The surface this antibody covered was a mixed one: a helix bearing both charged and oily side chains, hydrophobic strands beside it, a loop rich in lysine and glycine, and a short helix presenting tyrosine and asparagine. It belonged to a bacterial ferrous iron transporter FeoA-like domain-containing protein. The structures here were all models, and every effect on binding was predicted from them rather than measured.

The target sequence was: MKLNELGKGETAMIDAFHLPFEIERRLLALGMTPGTTVDVVDRKGKGVMIVTVRGTRFAMGYNLTRNVDVTREVYHG

The starting antibody Fv was: VH: EVQLVQSGGGLVKPGGSLRLSCAASGITFSGYDASWVRQAPGKGLEWVSVIYLLGSTKYADSVKGRFTISRDNSKNTLYLQMNSLRAEDTAVYYCARGSEELLFLLLFAYWGQGTLVTVSS VL: DIQMTQSPSSLSASVGDRVTITCRASQSIYYDLNWYQQKPGKAPKLLIYAAYILQSGVPSRFSGSGSETEFTLTISSLHPDDFATYYCQQSFFLSPITFGQGTKVEIK

In silico complex, binder last:
Amino acid sequence: MKLNELGKGETAMIDAFHLPFEIERRLLALGMTPGTTVDVVDRKGKGVMIVTVRGTRFAMGYNLTRNVDVTREVYHG
Amino acid sequence: EVQLVQSGGGLVKPGGSLRLSCAASGITFSGYDASWVRQAPGKGLEWVSVIYLLGSTKYADSVKGRFTISRDNSKNTLYLQMNSLRAEDTAVYYCARGSEELLFLLLFAYWGQGTLVTVSS
Amino acid sequence: DIQMTQSPSSLSASVGDRVTITCRASQSIYYDLNWYQQKPGKAPKLLIYAAYILQSGVPSRFSGSGSETEFTLTISSLHPDDFATYYCQQSFFLSPITFGQGTKVEIK
Repeated sequence: MKLNELGKGETAMIDAFHLPFEIERRLLALGMTPGTTVDVVDRKGKGVMIVTVRGTRFAMGYNLTRNVDVTREVYHG
Repeated sequence: EVQLVQSGGGLVKPGGSLRLSCAASGITFSGYDASWVRQAPGKGLEWVSVIYLLGSTKYADSVKGRFTISRDNSKNTLYLQMNSLRAEDTAVYYCARGSEELLFLLLFAYWGQGTLVTVSS
Repeated sequence: DIQMTQSPSSLSASVGDRVTITCRASQSIYYDLNWYQQKPGKAPKLLIYAAYILQSGVPSRFSGSGSETEFTLTISSLHPDDFATYYCQQSFFLSPITFGQGTKVEIK
């Protein structure tokens, strides 16, 4: 499933990126890699998602979140 | 309390050079996307250049090879080095910085007051 | 490059009117569109980002809508302070940044 399909309070593991090479390098440098856990903190409008990765908070646009494959964790809560 | 204070600019002949400065207080340039945007007299806004939070740069085609964006984190200052100036570079130049949130959406949340550059014989 | 076309180029309106400004992109930019207000002699001010999100400190009479190629800025009830020029701006991925040509809102 895609990262942008997650709701507030949900947690998932990043599986893969389908993004331009330069954008993937920026995400990697900020600690977002396959195998990393992402927690959805909030959603703003239709195009922005607030997440936490390794304790760091990020705001991500729709163009990013629609191109990130994730696996939802069974428990969230 | 947040300010982007611009300096530099003025009248220069075609082929000349200028360096624009944009000093920040109350916010930082380090770790944020920062840009230059220009506006020719009576015209709309035109993006000129960006320096991204990790240091890579991009330029509008109209200024590639002539303009260089840079920042000095120790002085909390953004620069635009403008070389080989042409009449069509005549504009008010604004510095701008992105949001405090880590967005991968380039936007201009903070603006300097603008600096006029006139390129004329 | 992604071309941004605004309409109308100008409009005249009275205080209290509902004003609608449209911005069209030459290709899909999903939600990667921002709106700015500029008054004469002043720097632009960010109003709305990511098509929908109201910037902190901006009055709630401003709203944004749209996606893909067509976007709208709406002022629900025009105030004297709202006479200005409005610009849309796309920031689609690594594409060069482009602005619409602007829409001037004048008092009738």

Numbering ran sequentially along each chain. Binder residues carry HC for heavy chain or LC for light chain, and unprefixed residues are the target's. Each candidate was made from the best design so far, the working design, and compared with it.

We began with HC L to I at position 105, in CDR-H3, where the leucine had no consistent contact with the target. Predicted binding was essentially unchanged. The isoleucine reached G61, while HC F104 lost L30, so one contact may have offset the other. The leucine stayed.

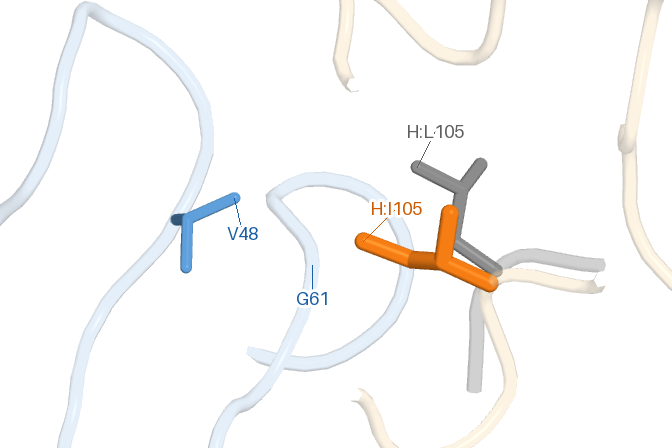
HC L to I at position 105 near V48 and G61, with the old side chain gray, the new one orange and target residues blue. Here and below, any dashes link polar atoms that lie close in one sampled model; only those that persist from model to model count as bonds in the text.

Next came LC Y to G at position 30, in CDR-L1. The tyrosine lay against Y62, N63 and R66, and hydrogen-bonded to R66. Removing it was predicted to boost binding, and this became the working design. Glycine only grazed Y62 and N63, but the backbone of neighbouring LC I29 gained a hydrogen bond to N63. A smaller, more flexible residue probably let the loop settle against the short helix.

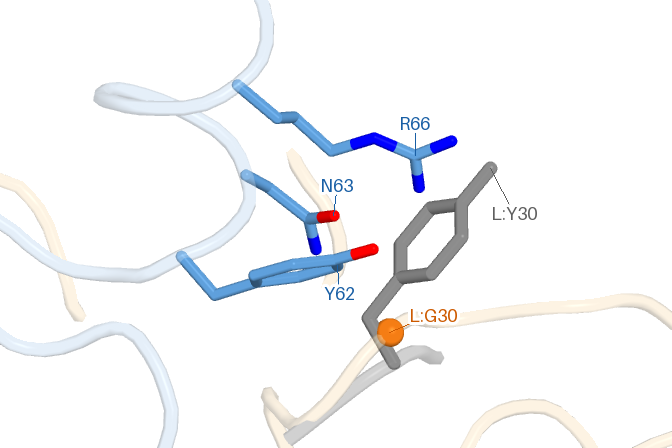
LC Y to G at position 30, with Y62, N63 and R66.

In CDR-H3, a candidate carried HC L to I at position 103. This leucine rested on L30 and F58, and its backbone hydrogen-bonded to that of A59. The prediction hardly moved. Isoleucine merely brushed R26 and A59, and HC Y52 lost R26. The contacts did not explain why these losses cost so little, and the mutation was left behind.

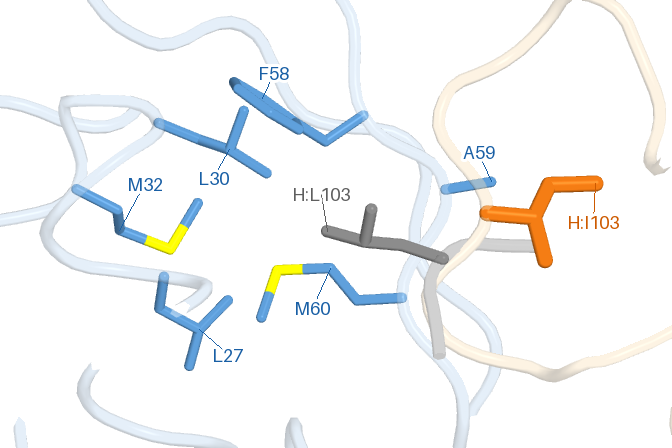
HC L to I at position 103, with L27, L30, M32, F58, A59 and M60.

Then came LC Y to W at position 31, where the CDR-L1 tyrosine sat against K46 and Y62. The result was a poorer predicted binder. Tryptophan kept both partners, but LC Y52 lost its contact with K46. The larger ring may have fitted less comfortably between the loop and the helix, so tyrosine remained.

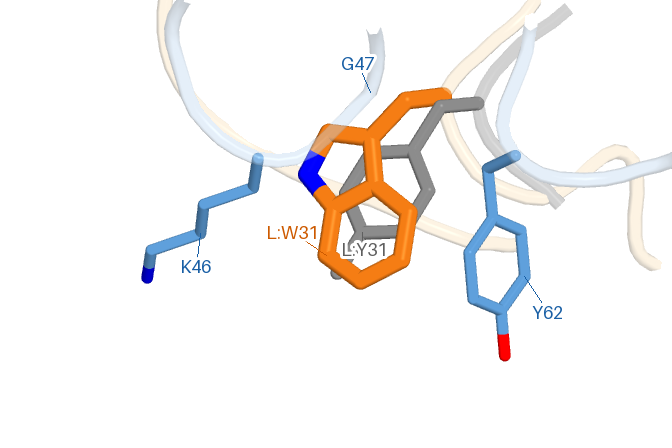
LC Y to W at position 31, with K46, G47 and Y62.

Another candidate paired LC G to V at position 30 with LC F to Q at position 92, in CDR-L3. The glycine had skimmed Y62 and N63, and the phenylalanine had leaned on N63. Together the mutations gave a predicted loss and were dropped. Valine met Y62 and LC Y31 gained G47, but glutamine scarcely reached N63. The LC I29 hydrogen bond vanished, LC F93 lost L19, and HC L103 lost L30. A looser hold around N63 was a plausible cause, though neither mutation could be singled out.

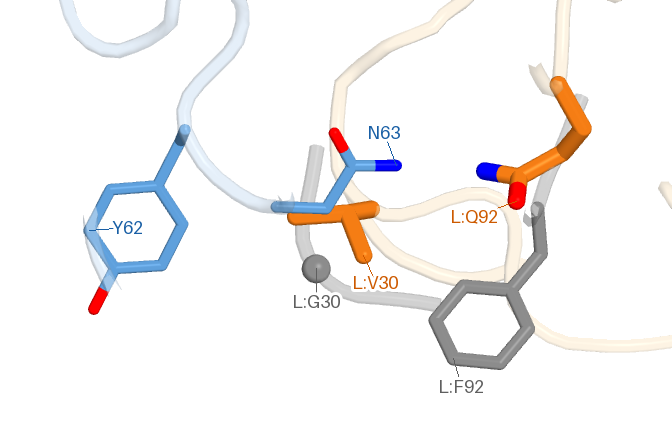
LC G to V at position 30 and LC F to Q at position 92, with Y62 and N63.

LC D to E at position 32 arrived with LC F to D at position 93. The CDR-L1 aspartate hydrogen-bonded to N63, while the CDR-L3 phenylalanine covered L19, P20 and N63. This pair was predicted to diminish binding sharply and was discarded. The antibody could not be placed reliably, so there were no new contacts to read. Lengthening the hydrogen-bonding side chain, putting a charge against an oily patch, or both could have been responsible.

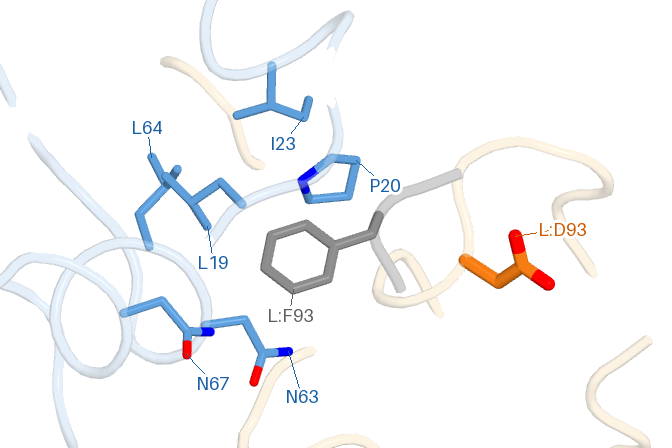
LC F to D at position 93, with the variant laid onto the earlier pose near L19, P20, I23, N63, L64 and N67.

We returned to the tyrosine touching K46 and Y62 with LC Y to I at position 31. A predicted loss followed, and the working design stood. Isoleucine retained Y62 but let go of K46. Taken with the tryptophan result, this suggested that tyrosine had about the right size and shape to span both partners.

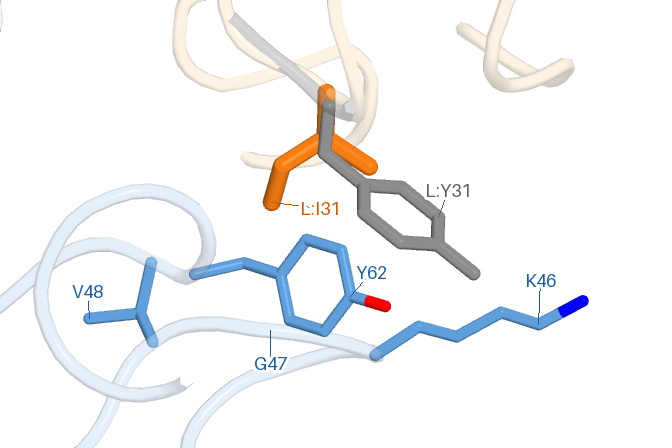
LC Y to I at position 31, with K46, G47, V48 and Y62.

The next candidate combined LC A to I at position 50, in CDR-L2, with LC F to N at position 93. The alanine lightly touched V48, and the phenylalanine lay over L19, P20 and N63. It was a far poorer predicted binder and was set aside. No trustworthy pose emerged. Both candidates that made LC position 93 polar had now fared badly, hinting that the ring mattered, but each carried a second mutation. Here, crowding by isoleucine was also possible.

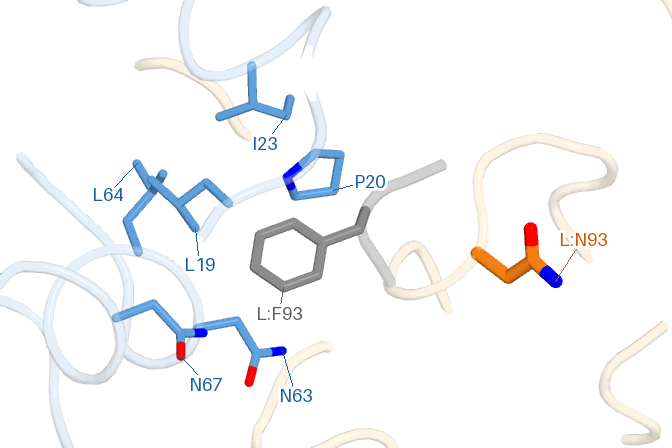
LC F to N at position 93, with the variant laid onto the earlier pose near L19, P20, I23, N63, L64 and N67.

Over in CDR-H2, HC Y to G at position 52 removed a ring that rested against R26. Predicted binding stayed about level. Glycine made no lasting contact, while LC F93 picked up L64. The tyrosine seemed to contribute little on balance, but with no advantage to replacing it, it stayed.

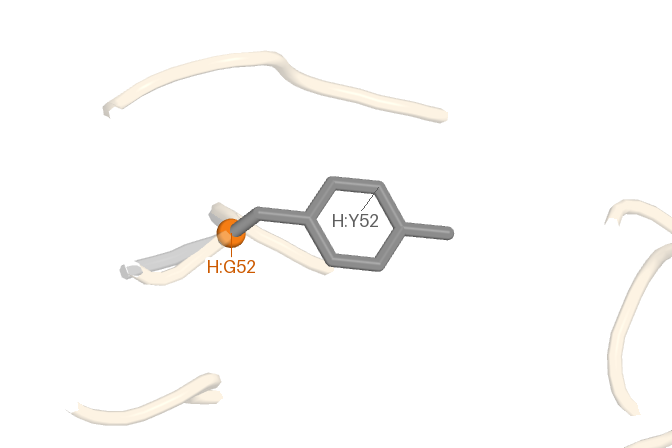
HC Y to G at position 52, with the old binder laid onto the new pose and no target residue close enough to draw.

HC L to V at position 103 shortened the leucine that touched L30 and F58 and bonded through its backbone to A59. This brought neither a predicted gain nor a loss, and it was not kept. Valine preserved the F58 contact and the backbone bond but missed L30. Elsewhere LC Y31 gained G47 and LC L94 lost E22. Full leucine length appeared unnecessary in this arrangement.

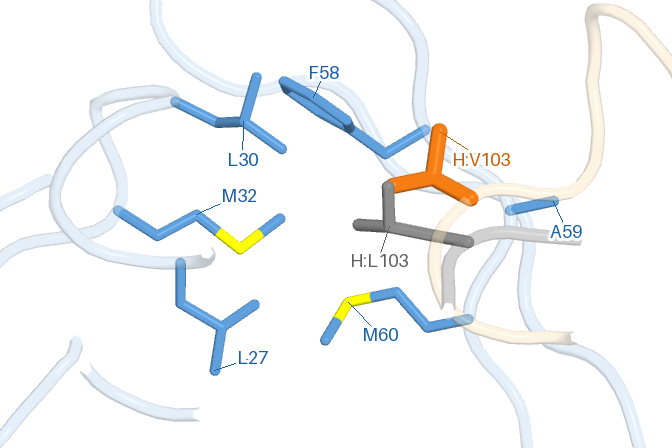
HC L to V at position 103, with L27, L30, M32, F58, A59 and M60.

The same leucine, with the same partners, was then changed by HC L to Q at position 103. Again the prediction was much the same, and leucine stayed. Glutamine made only glancing contact with L30, F58 and A59, while LC Y31 again gained G47 and LC L94 lost E22. Tolerance of a polar residue suggested that this position was not tightly buried at this stage.

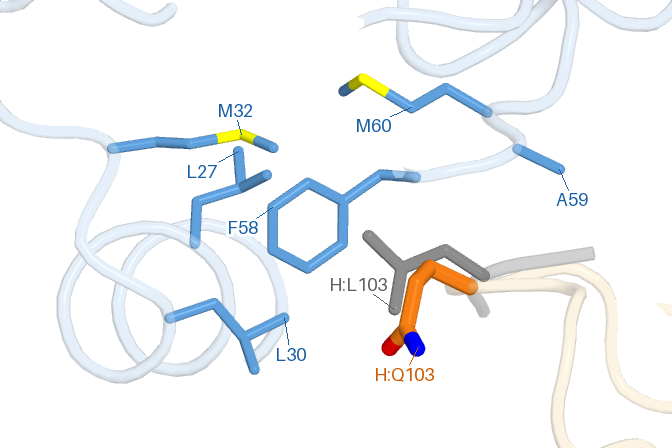
HC L to Q at position 103, with L27, L30, M32, F58, A59 and M60.

One candidate joined HC L to R at position 103 with HC F to L at position 104. The leucine held L30, F58 and A59, and the phenylalanine contacted R26, L27, L30 and L64. The pair made no appreciable difference to predicted binding and was not carried forward. Arginine only skirted R26, L30 and F58, while the new leucine settled onto L27, L30 and F58. HC L54 gained R25, LC Y31 gained G47, and HC Y52 lost R26. Keeping a hydrophobic side chain over the oily patch may have been enough.

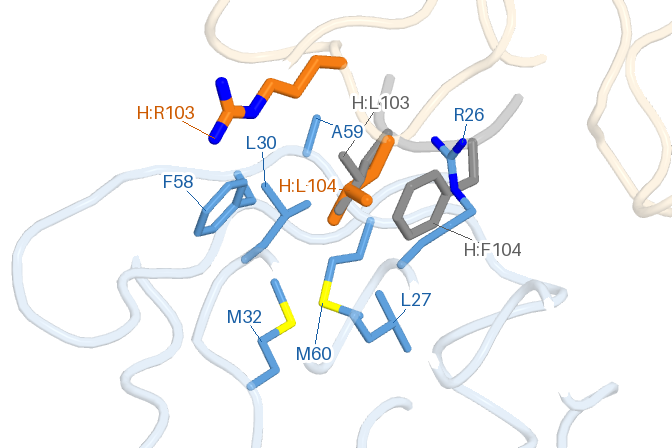
HC L to R at position 103 and HC F to L at position 104, with R26, L27, L30, M32, F58, A59 and M60.

Back in CDR-L1, LC G to D at position 30 replaced the glycine that grazed Y62 and N63. The predicted loss was large, so glycine remained. No dependable pose was found, leaving no contacts to explain it. Size alone seemed an unlikely cause, since the starting design had accommodated tyrosine. A negative charge close to LC D32 might have disturbed the loop, even with positively charged R66 nearby.

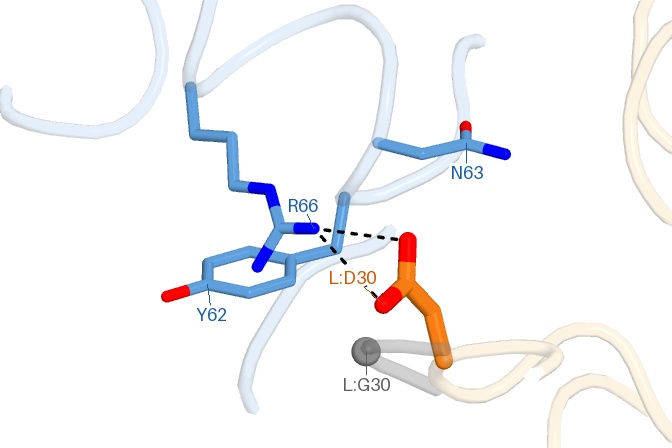
LC G to D at position 30, with Y62, N63 and R66.

Then came HC L to P at position 102, where the CDR-H3 leucine touched A59. This was a better predicted binder and became the working design. Proline nestled against L30 and F58, and its backbone hydrogen-bonded to R26. HC L103 gave up its backbone bond to A59 and met R26, which HC F104 and HC Y52 both lost. In CDR-H2, HC L54 gained R25 and HC S56 hydrogen-bonded to E22. Proline restricts the backbone, and it probably favored a loop shape that seated the heavy chain better along the helix.

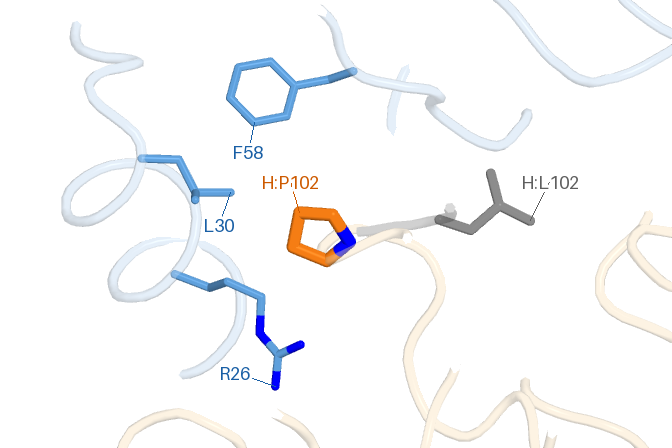
HC L to P at position 102, with the old binder laid onto the new pose near R26, L30 and F58.

LC Y to D at position 52 was tried with LC F to Y at position 92. The CDR-L2 tyrosine lay against K46, and the CDR-L3 phenylalanine against N63. The combination was predicted to boost binding, and both mutations entered the working design. Aspartate touched G45 and hydrogen-bonded to the backbone of K46, while the new tyrosine kept the N63 contact. Framework residue LC Y49 gained a hydrogen bond to K44, although HC L54 lost A29 and HC F104 lost G61. An acidic residue plausibly suited this lysine-rich loop, but the credit could not be divided between the mutations.

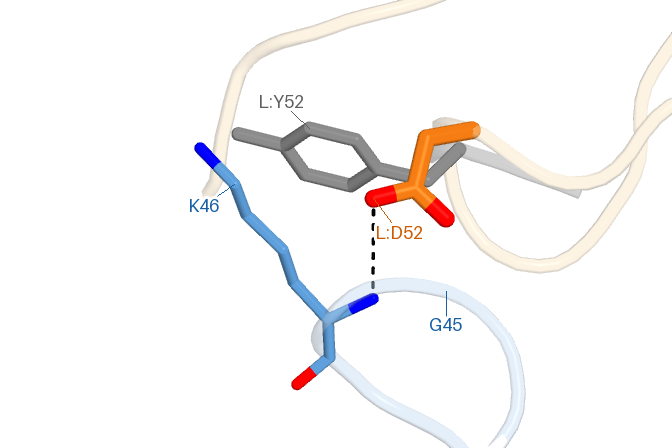
LC Y to D at position 52, with G45 and K46.

LC D to P at position 32 replaced the aspartate that hydrogen-bonded to N63. Predicted binding fell steeply, and aspartate was retained. The complex could not be modelled with confidence. Proline's side chain could not make that bond, and its ring may also have distorted CDR-L1. This fitted the earlier result with glutamate, although only this candidate changed the position alone.

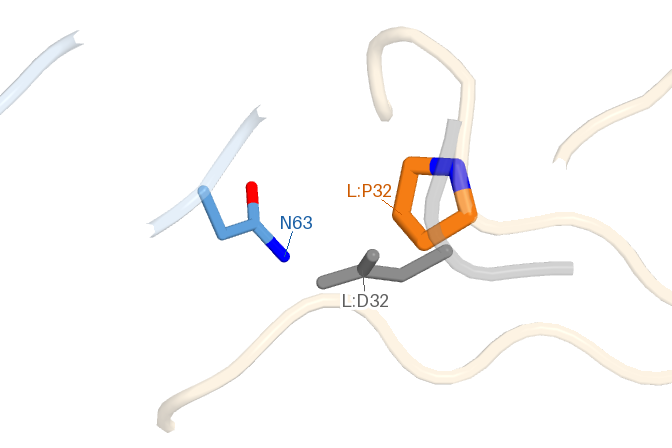
LC D to P at position 32, with N63.

The best design overall therefore carried LC Y to G at position 30, HC L to P at position 102, LC Y to D at position 52 and LC F to Y at position 92. It was a far better predicted binder than the start, with a confidently modelled interface.

Its sequence was: VH: EVQLVQSGGGLVKPGGSLRLSCAASGITFSGYDASWVRQAPGKGLEWVSVIYLLGSTKYADSVKGRFTISRDNSKNTLYLQMNSLRAEDTAVYYCARGSEEPLFLLLFAYWGQGTLVTVSS VL: DIQMTQSPSSLSASVGDRVTITCRASQSIGYDLNWYQQKPGKAPKLLIYAADILQSGVPSRFSGSGSETEFTLTISSLHPDDFATYYCQQSYFLSPITFGQGTKVEIK

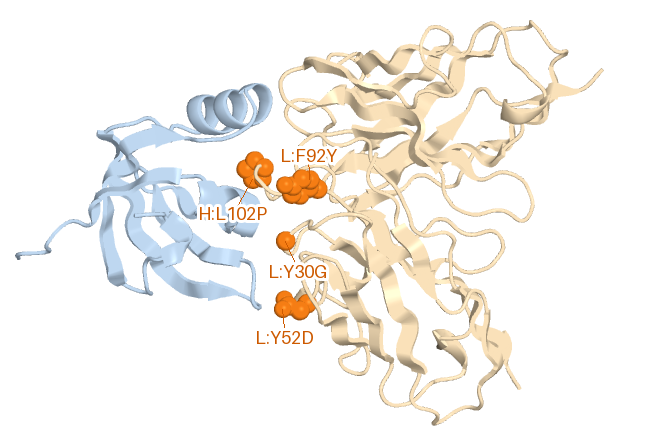
The whole final complex, with the target pale blue, the binder pale orange and side chains differing from the start as orange spheres.

So what did this target want? Around N63, the predictions favored glycine at LC position 30, a hydrogen-bonding aspartate at LC position 32 and an aromatic ring at LC position 92. They favored tyrosine at LC position 31, spanning K46 and Y62, and, less certainly, phenylalanine at LC position 93 over L19, P20 and I23. The loop from K44 to K46 appeared to suit hydrogen-bonding partners such as LC Y49 and LC D52.

On the heavy chain, the predictions favored proline at HC position 102, against L30 and F58. Its backbone bonded to R26, which also formed a salt bridge with HC D33. HC L103 ended up covering the hydrophobic patch around L27, L30, M32, F58, M60 and L64, with HC F104 on V48 and A59, so the tolerance seen at HC position 103 before the proline arrived might no longer hold.

The predictions argued against aspartate at LC position 30, tryptophan or isoleucine at LC position 31, and proline at LC position 32. On the weaker evidence of paired mutations, they also argued against polar replacements for the rings at LC positions 92 and 93.